# Tuning a nanobody against a helix-turn-helix transcriptional regulator

The target is a helix-turn-helix transcriptional regulator, or possibly one domain of it: MAVVAGGVVDHDARFQRAIELIGKRWTGAVVKALMSKPARFNQLLAGIPGISDRVLTERLRELETEGLVERLVDPGPPVRVSYRLTARGRAVQPILFAMHGLGRQLTPAASAQASRTLTGPLVP

The starting binder is a nanobody (VHH): DVQLVESGGGLVQPGGSLRLSCAASESDLSIYDIAWYRQGPGEQRELVAVILRGGSTFYADSVKGRFTISRDNAKNMVYLLMSNLRPEDTAVYYCNRLVSGPWGQGTQVTVSS

This is the structural model for those sequences.
């Protein structure tokens, strides 16, 4: 969330870090996928079109480091790991609603996709 | 994909010990949950031990108390210390990410009197 004062956005290191985290490719999609319920890694990988294993690994670790996502461990057998938004992670929900609204207004790119492969669904 | 290489297998008598090593060439293992699997002759591959990136460990019942999985982040290595080995532990042992990845060639462990 940006603060506007006299047409100038006030800058602080935590706000800048939040923008850079949420603005990275796929971060919003990962948070969105976890909004309704916890998910295992392979469920997230399958549920986010175009994300790679490496990127999902990296994004989950970043979100966990910032306290927005936590890992849930079911000892099993077999042991299972899943991910859930923390209370802090849910605090990004208004941002996601605004981004979802913006996304519904963006021009669709679907017809070219039917005849050739795009480079990445959100960022080439 | 994370490419992992297994080593440390060999021939050992029942009751003996071996330490297997799992190395990555271009990946930092500290960010992954790592597991050891094994596949005996004519058998399906089975999960043996897991170390989560937070340090928690889990074991199959058949090896609990005899095997120890550990991690050395400074050396970028995961180990499986196998003690009190039995003939039924004979298998090709593989390390991989818990969630999946390409399989290496494995390392053969043979327990024979």
């Amino acid at each position: 969330m940006a603060v506007v004062a006299g047409g100038v956005v006030d800058h602080d290191a935590r706000f800048q870090r939040a923008i850079e985290l949420i603005g990275k490719r796929w971060t919003g999609a990962v948070v969105k996928a976890l909004m309704s319920k916890p998910a295992r890694f392979n469920q997230l990988l399958a549920g986010i079109p175009g994300i790679s294993d490496r990127v999902l690994t990296e994004r989950l670790r970043e979100l966990e480091t910032e306290g927005l996502v936590e890992r849930l461990v079911d000892p099993g057998p077999p042991v299972r790991v899943s991910y859930r938004l923390t209370a802090r992670g849910r605090a990004v929900q208004p941002i996601l609603f605004a981004m979802h609204g913006l996304g519904r207004q963006l021009t669709p790119a679907a017809s070219a996709q039917a005849s050739r492969t795009l480079t990445g669904p959100l960022v080439p | 994909d994370v490419q992992l290489v297994e080593s440390g297998g060999g021939l050992v008598q029942p009751g003996g010990s071996l330490r297997l090593s799992c190395a990555a060439s271009e990946s930092d293992l500290s960010i992954y949950d790592i597991a050891w699997y094994r596949q005996g002759p004519g058998e399906q591959r089975e999960l043996v031990a897991v170390i989560l990136r937070g340090g928690s460990t889990f074991y199959a019942d058949s090896v609990k108390g005899r095997f120890t999985i550990s991690r050395d982040n400074a050396k970028n290595m995961v180990y499986l210390l196998m003690s009190n080995l039995r003939p039924e532990d004979t298998a090709v042992y593989y390390c991989n990410r818990l969630v999946s990845g390409p399989w290496g060639q494995g390392t053969q462990v043979t327990v024979s009197s």

The site on the target spans helix residues F41, N42, D53, T57, R61 and E64, strand residues R71, V73 and V81, and loop residues P75, P78 and V79. It mixes charged side chains with a hydrophobic strand-and-loop surface. Numbering is sequential along each chain rather than following an antibody scheme.

All structures and changes in binding here come from computation, with nothing measured. Each mutant is compared with the reference, meaning the best design so far, which is initially the starting nanobody.

## Around the target's R71

D33N, in CDR1, is predicted to bind far worse. The binder's D33 forms a salt bridge with the target's R71, and with asparagine there the complex cannot be modelled reliably. Asparagine has nearly the same size and shape but no charge, so the negative charge is probably what matters.

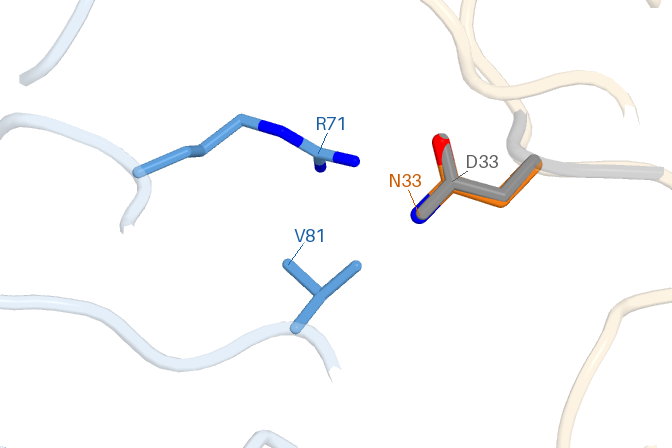
D33N laid onto the reference pose near the target's R71 and V81, with the old side chain gray, the new one orange and target residues blue. In every panel, a dashed line is a polar contact in that particular model; the discussion ignores those that don't recur across predictions.

R53Y, in CDR2, gives a better predicted binder. The binder's arginine makes a salt bridge with the target's E64, but it also lies against the target's R71, putting like charges together. Tyrosine rests against R61, E64 and R71 and hydrogen-bonds to E64 and R71. A neutral ring with a hydroxyl plausibly suits this mixed-charge patch because it can engage acid and base alike without repelling either. The R53Y mutant becomes the reference.

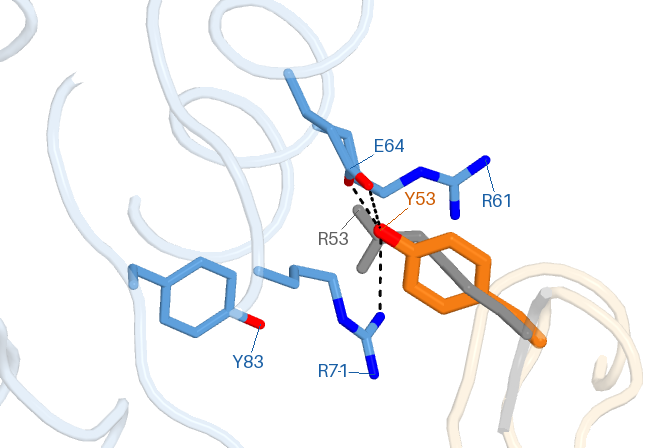
R53Y with the target's R61, E64, R71 and Y83.

## CDR3 beside the target's V79 and F41

With L98I, the nanobody is predicted to bind much worse. The binder's L98 sits against the target's V79, whereas isoleucine meets V81 instead, and the binder's I31 picks up a contact with the target's T57. The two side chains are isomers, so this looks like a matter of shape: branching closer to the backbone may keep isoleucine from filling leucine's place.

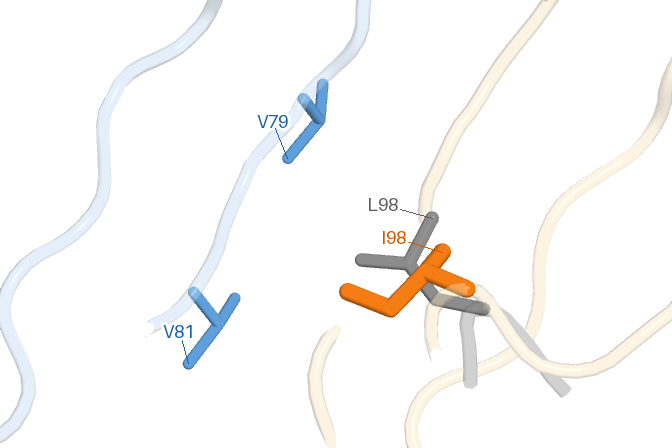
L98I with the target's V79 and V81.

L98Y is a poorer predicted binder than the reference. Tyrosine keeps the contact with the target's V79 and adds a hydrogen bond to its backbone, while the binder's I31 again reaches the target's T57. Keeping V79 may be why the loss is smaller than with isoleucine, but the contacts don't explain why there is a loss at all. An extra hydrogen bond is no guarantee of a gain, and L98 stays.

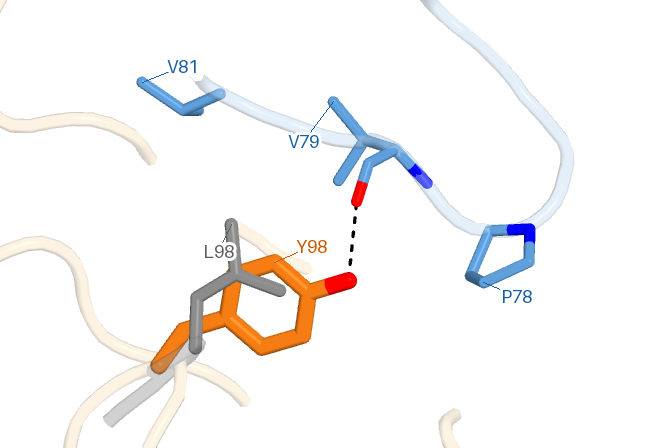
L98Y with the target's P78, V79 and V81.

One position along, V99L is predicted to bind far worse. The binder's V99 nestles against the target's F41 and makes a backbone hydrogen bond to N42. The leucine mutant has no dependable placement on the target. My reading is that the longer side chain crowds F41 and keeps the backbone from approaching N42.

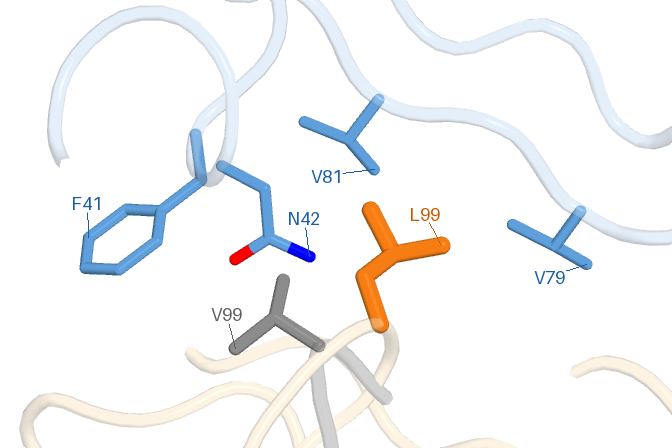
V99L with the target's F41, N42, V79 and V81.

## The charged patch at the target's R61, E64 and R71

Y53T yields a poorer predicted binder. Where the binder's tyrosine spans the target's R61, E64 and R71, threonine only grazes R71, and the hydrogen bonds are gone. Threonine has a hydroxyl too, but it seems too short to deliver that group to the target or to cover the patch.

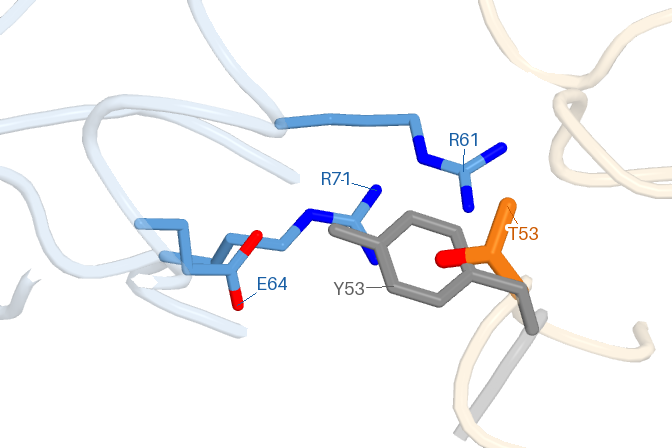
Y53T with the target's R61, E64 and R71.

Y53K is predicted to bind much worse than the reference. Lysine trades the tyrosine's contacts for the arrangement the original arginine had: a salt bridge to the target's E64 and a positive charge pressed against its R71. Both basic residues trail tyrosine, which suggests that the salt bridge does not repay the repulsion and the missing ring. When judging a charged edit, look at all its neighbours as well as its partner.

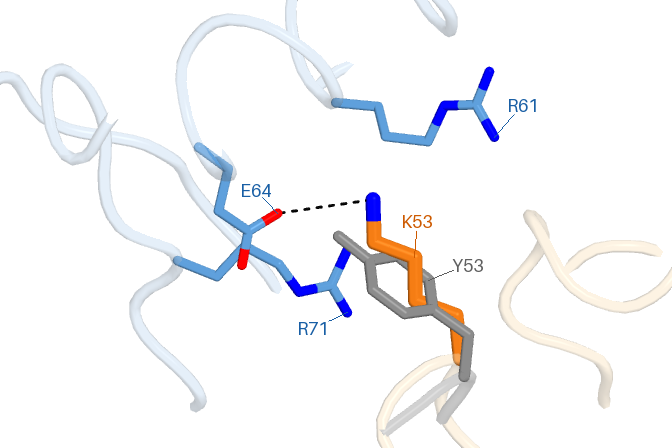
Y53K with the target's R61, E64 and R71.

D33N, now made in the Y53 background, is again a far poorer predicted binder. The binder's salt bridge to the target's R71 is removed, and once more no trustworthy complex emerges. The tyrosine's own hydrogen bond to R71 apparently cannot stand in for the aspartate's charge.

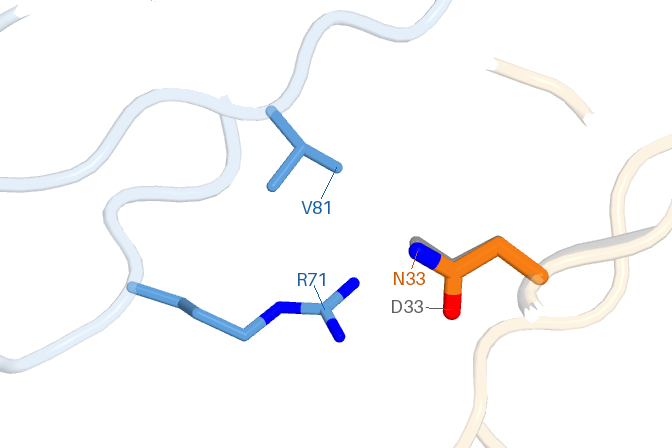
D33N laid onto the pose of the Y53 reference, near the target's R71 and V81.

## The hydrophobic contacts of CDR2 and CDR3

For F58D, in CDR2, binding is predicted to be far worse. The binder's F58 lies across the target's V73, P75 and V79, and the aspartate mutant's position on the target is uncertain. These nonpolar residues offer a carboxylate nothing in return for the water it would shed. Losing the ring's broad surface probably hurts as well.

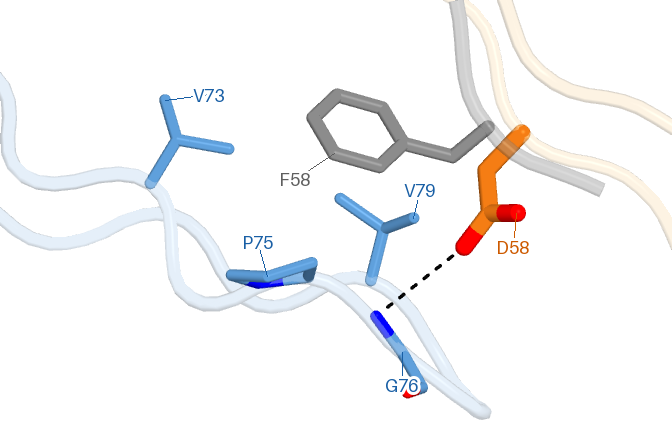
F58D with the target's V73, P75, G76 and V79.

Back in CDR3, V99F is also predicted to bind far worse. An aromatic ring beside the target's F41 might sound attractive, but the valine's contact with F41 and backbone hydrogen bond to N42 give way to a complex that cannot be placed with confidence. Leucine and phenylalanine are both hydrophobic and both larger than valine, so limited room is the likeliest common cause.

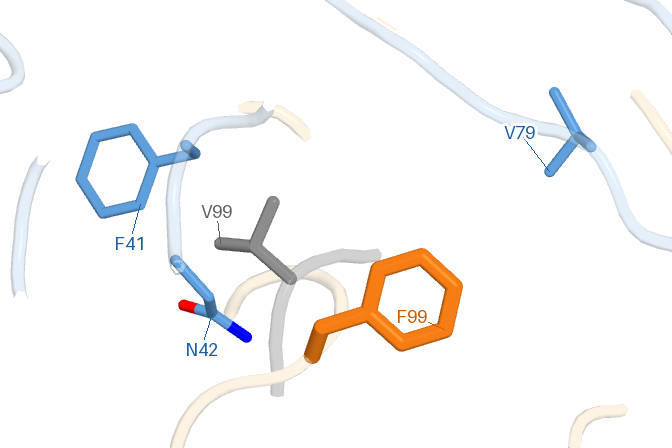
V99F with the target's F41, N42 and V79.

F58V makes a much poorer predicted binder. Valine keeps the position nonpolar, yet no reliable binding mode replaces the one in which F58 covers the target's V73, P75 and V79. Taken with F58D, this suggests that hydrophobicity alone is insufficient, and that the side chain needs the reach and breadth of the ring.

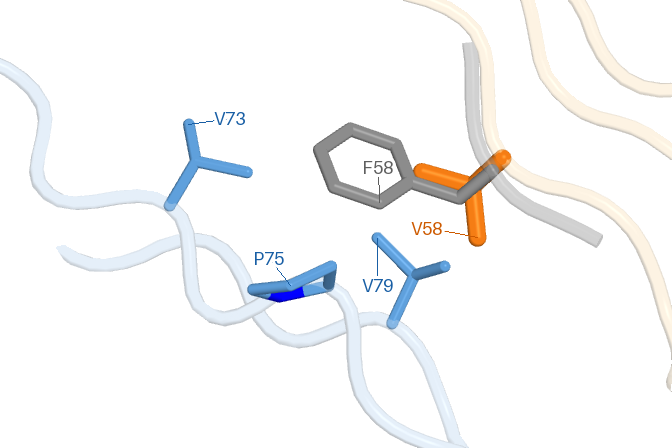
F58V with the target's V73, P75 and V79.

L52S, also in CDR2, is predicted to bind much worse. In the reference, the binder's L52 leans on the target's V73 and V81, while the serine mutant lacks a convincing modelled fit. A small polar side chain would presumably leave these strand valines uncovered. Size and polarity change together here, so their effects cannot be separated.

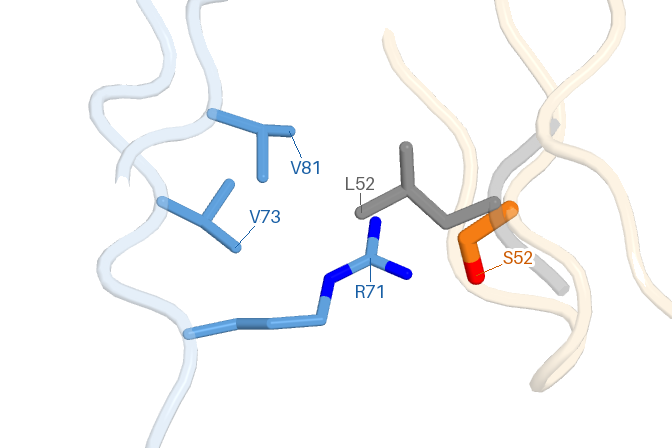
L52S laid onto the reference pose, near the target's R71, V73 and V81.

## Around the target's D53 and T57

Y32G, in CDR1, is a far poorer predicted binder. The binder's Y32 rests on the target's T57, and with glycine the docking becomes unreliable. Glycine removes the whole side chain and also frees the backbone. The cause could therefore be the lost contact or a looser CDR1, which carries the neighbouring D33.

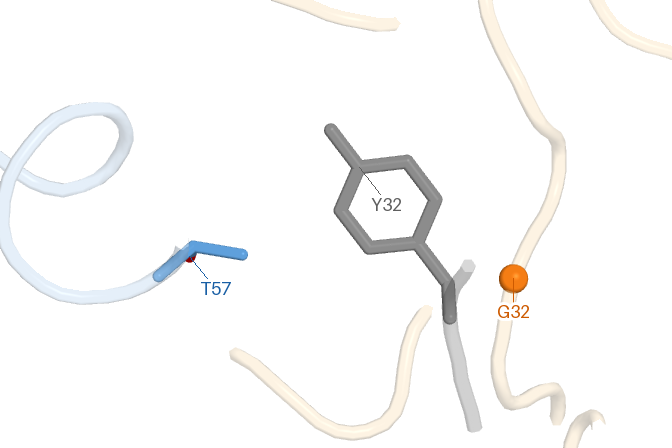
Y32G laid onto the reference pose, near the target's T57.

The CDR3 edit R97M is predicted to bind far worse. The binder's R97 forms a salt bridge with the target's D53. Methionine is long enough to stay in contact with that aspartate but cannot pair with its charge. As at the binder's position 33, filling the space does not seem to be enough without the complementary charge.

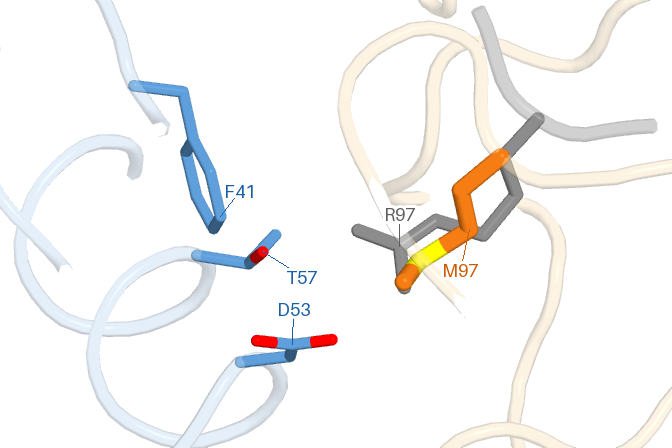
R97M with the target's F41, D53 and T57.

Y32H is predicted to bind better. Histidine makes only glancing contact with the target's T57, less than tyrosine does, and the binder's framework residue D1 now sits near the target's D53, a like-charge pairing. Neither change explains the gain. Set beside Y32G, it hints that position 32 matters more for supporting CDR1, which a smaller ring could still do, than for touching T57. The edit is carried into the reference alongside R53Y.

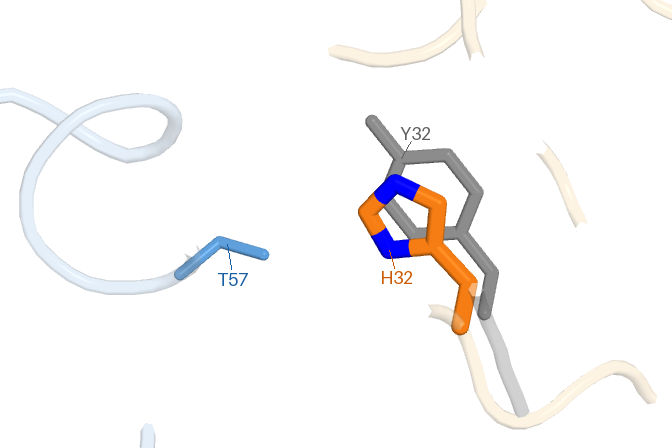
Y32H with the target's T57.

## CDR3 at the edge of the interface

S100G produces a better predicted binder, and the edit is kept. Neither serine nor glycine at this binder position makes a lasting contact with the target, so the contacts offer no explanation. Glycine can adopt backbone angles that serine disfavors and might help the adjacent residues 97 to 99 settle, but that is conjecture.

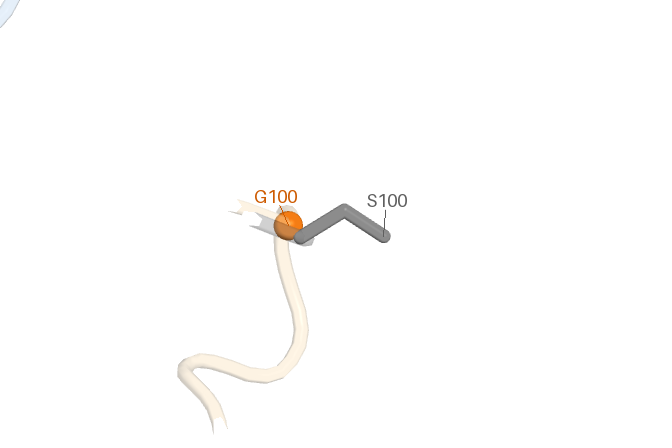
S100G, with no target residue close enough to be drawn.

## What this target wants from a binder

The best design overall is Y32H/R53Y/S100G, which is predicted to bind far better than the starting nanobody and has a confidently modelled interface.

Its sequence is: DVQLVESGGGLVQPGGSLRLSCAASESDLSIHDIAWYRQGPGEQRELVAVILYGGSTFYADSVKGRFTISRDNAKNMVYLLMSNLRPEDTAVYYCNRLVGGPWGQGTQVTVSS

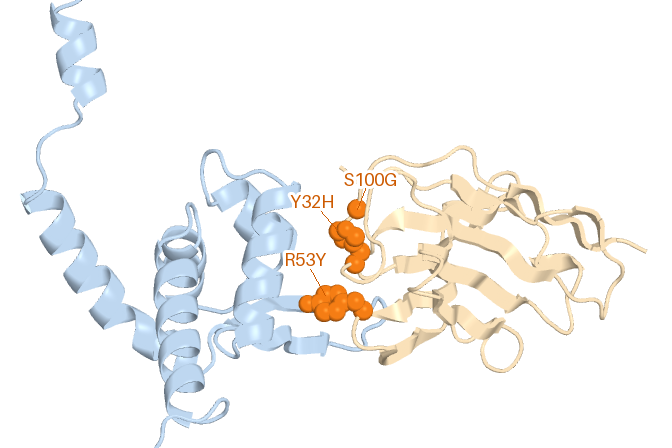
The whole final complex, with the target pale blue, the binder pale orange and the side chains that differ from the start as orange spheres.

The predictions favor keeping the charge pairs: the binder's D33 with the target's R71, and the binder's R97 with the target's D53. At binder position 53 they favor a long, neutral, hydrogen-bonding aromatic. In the final model, that tyrosine lies against the target's R61, E64 and R71 and retains its hydrogen bond to E64.

On the hydrophobic surface, they favor closely matched shapes. The binder's F58 covers the target's V73, P75 and V79, its L52 meets V73 and V81, and its L98 meets V79, as does the untested V50. The binder's compact V99 sits by the target's F41, with its backbone bonded to N42. Away from firm contact, histidine is preferred at binder position 32 and glycine at 100, for reasons that remain unclear.

The predictions argue against neutralizing binder positions 33 or 97, putting a positive or short side chain at 53, shrinking 52 or 58, enlarging 99, or stripping 32 down to glycine. Even conservative-looking edits such as D33N, L98I and V99L carry a large predicted cost on this surface.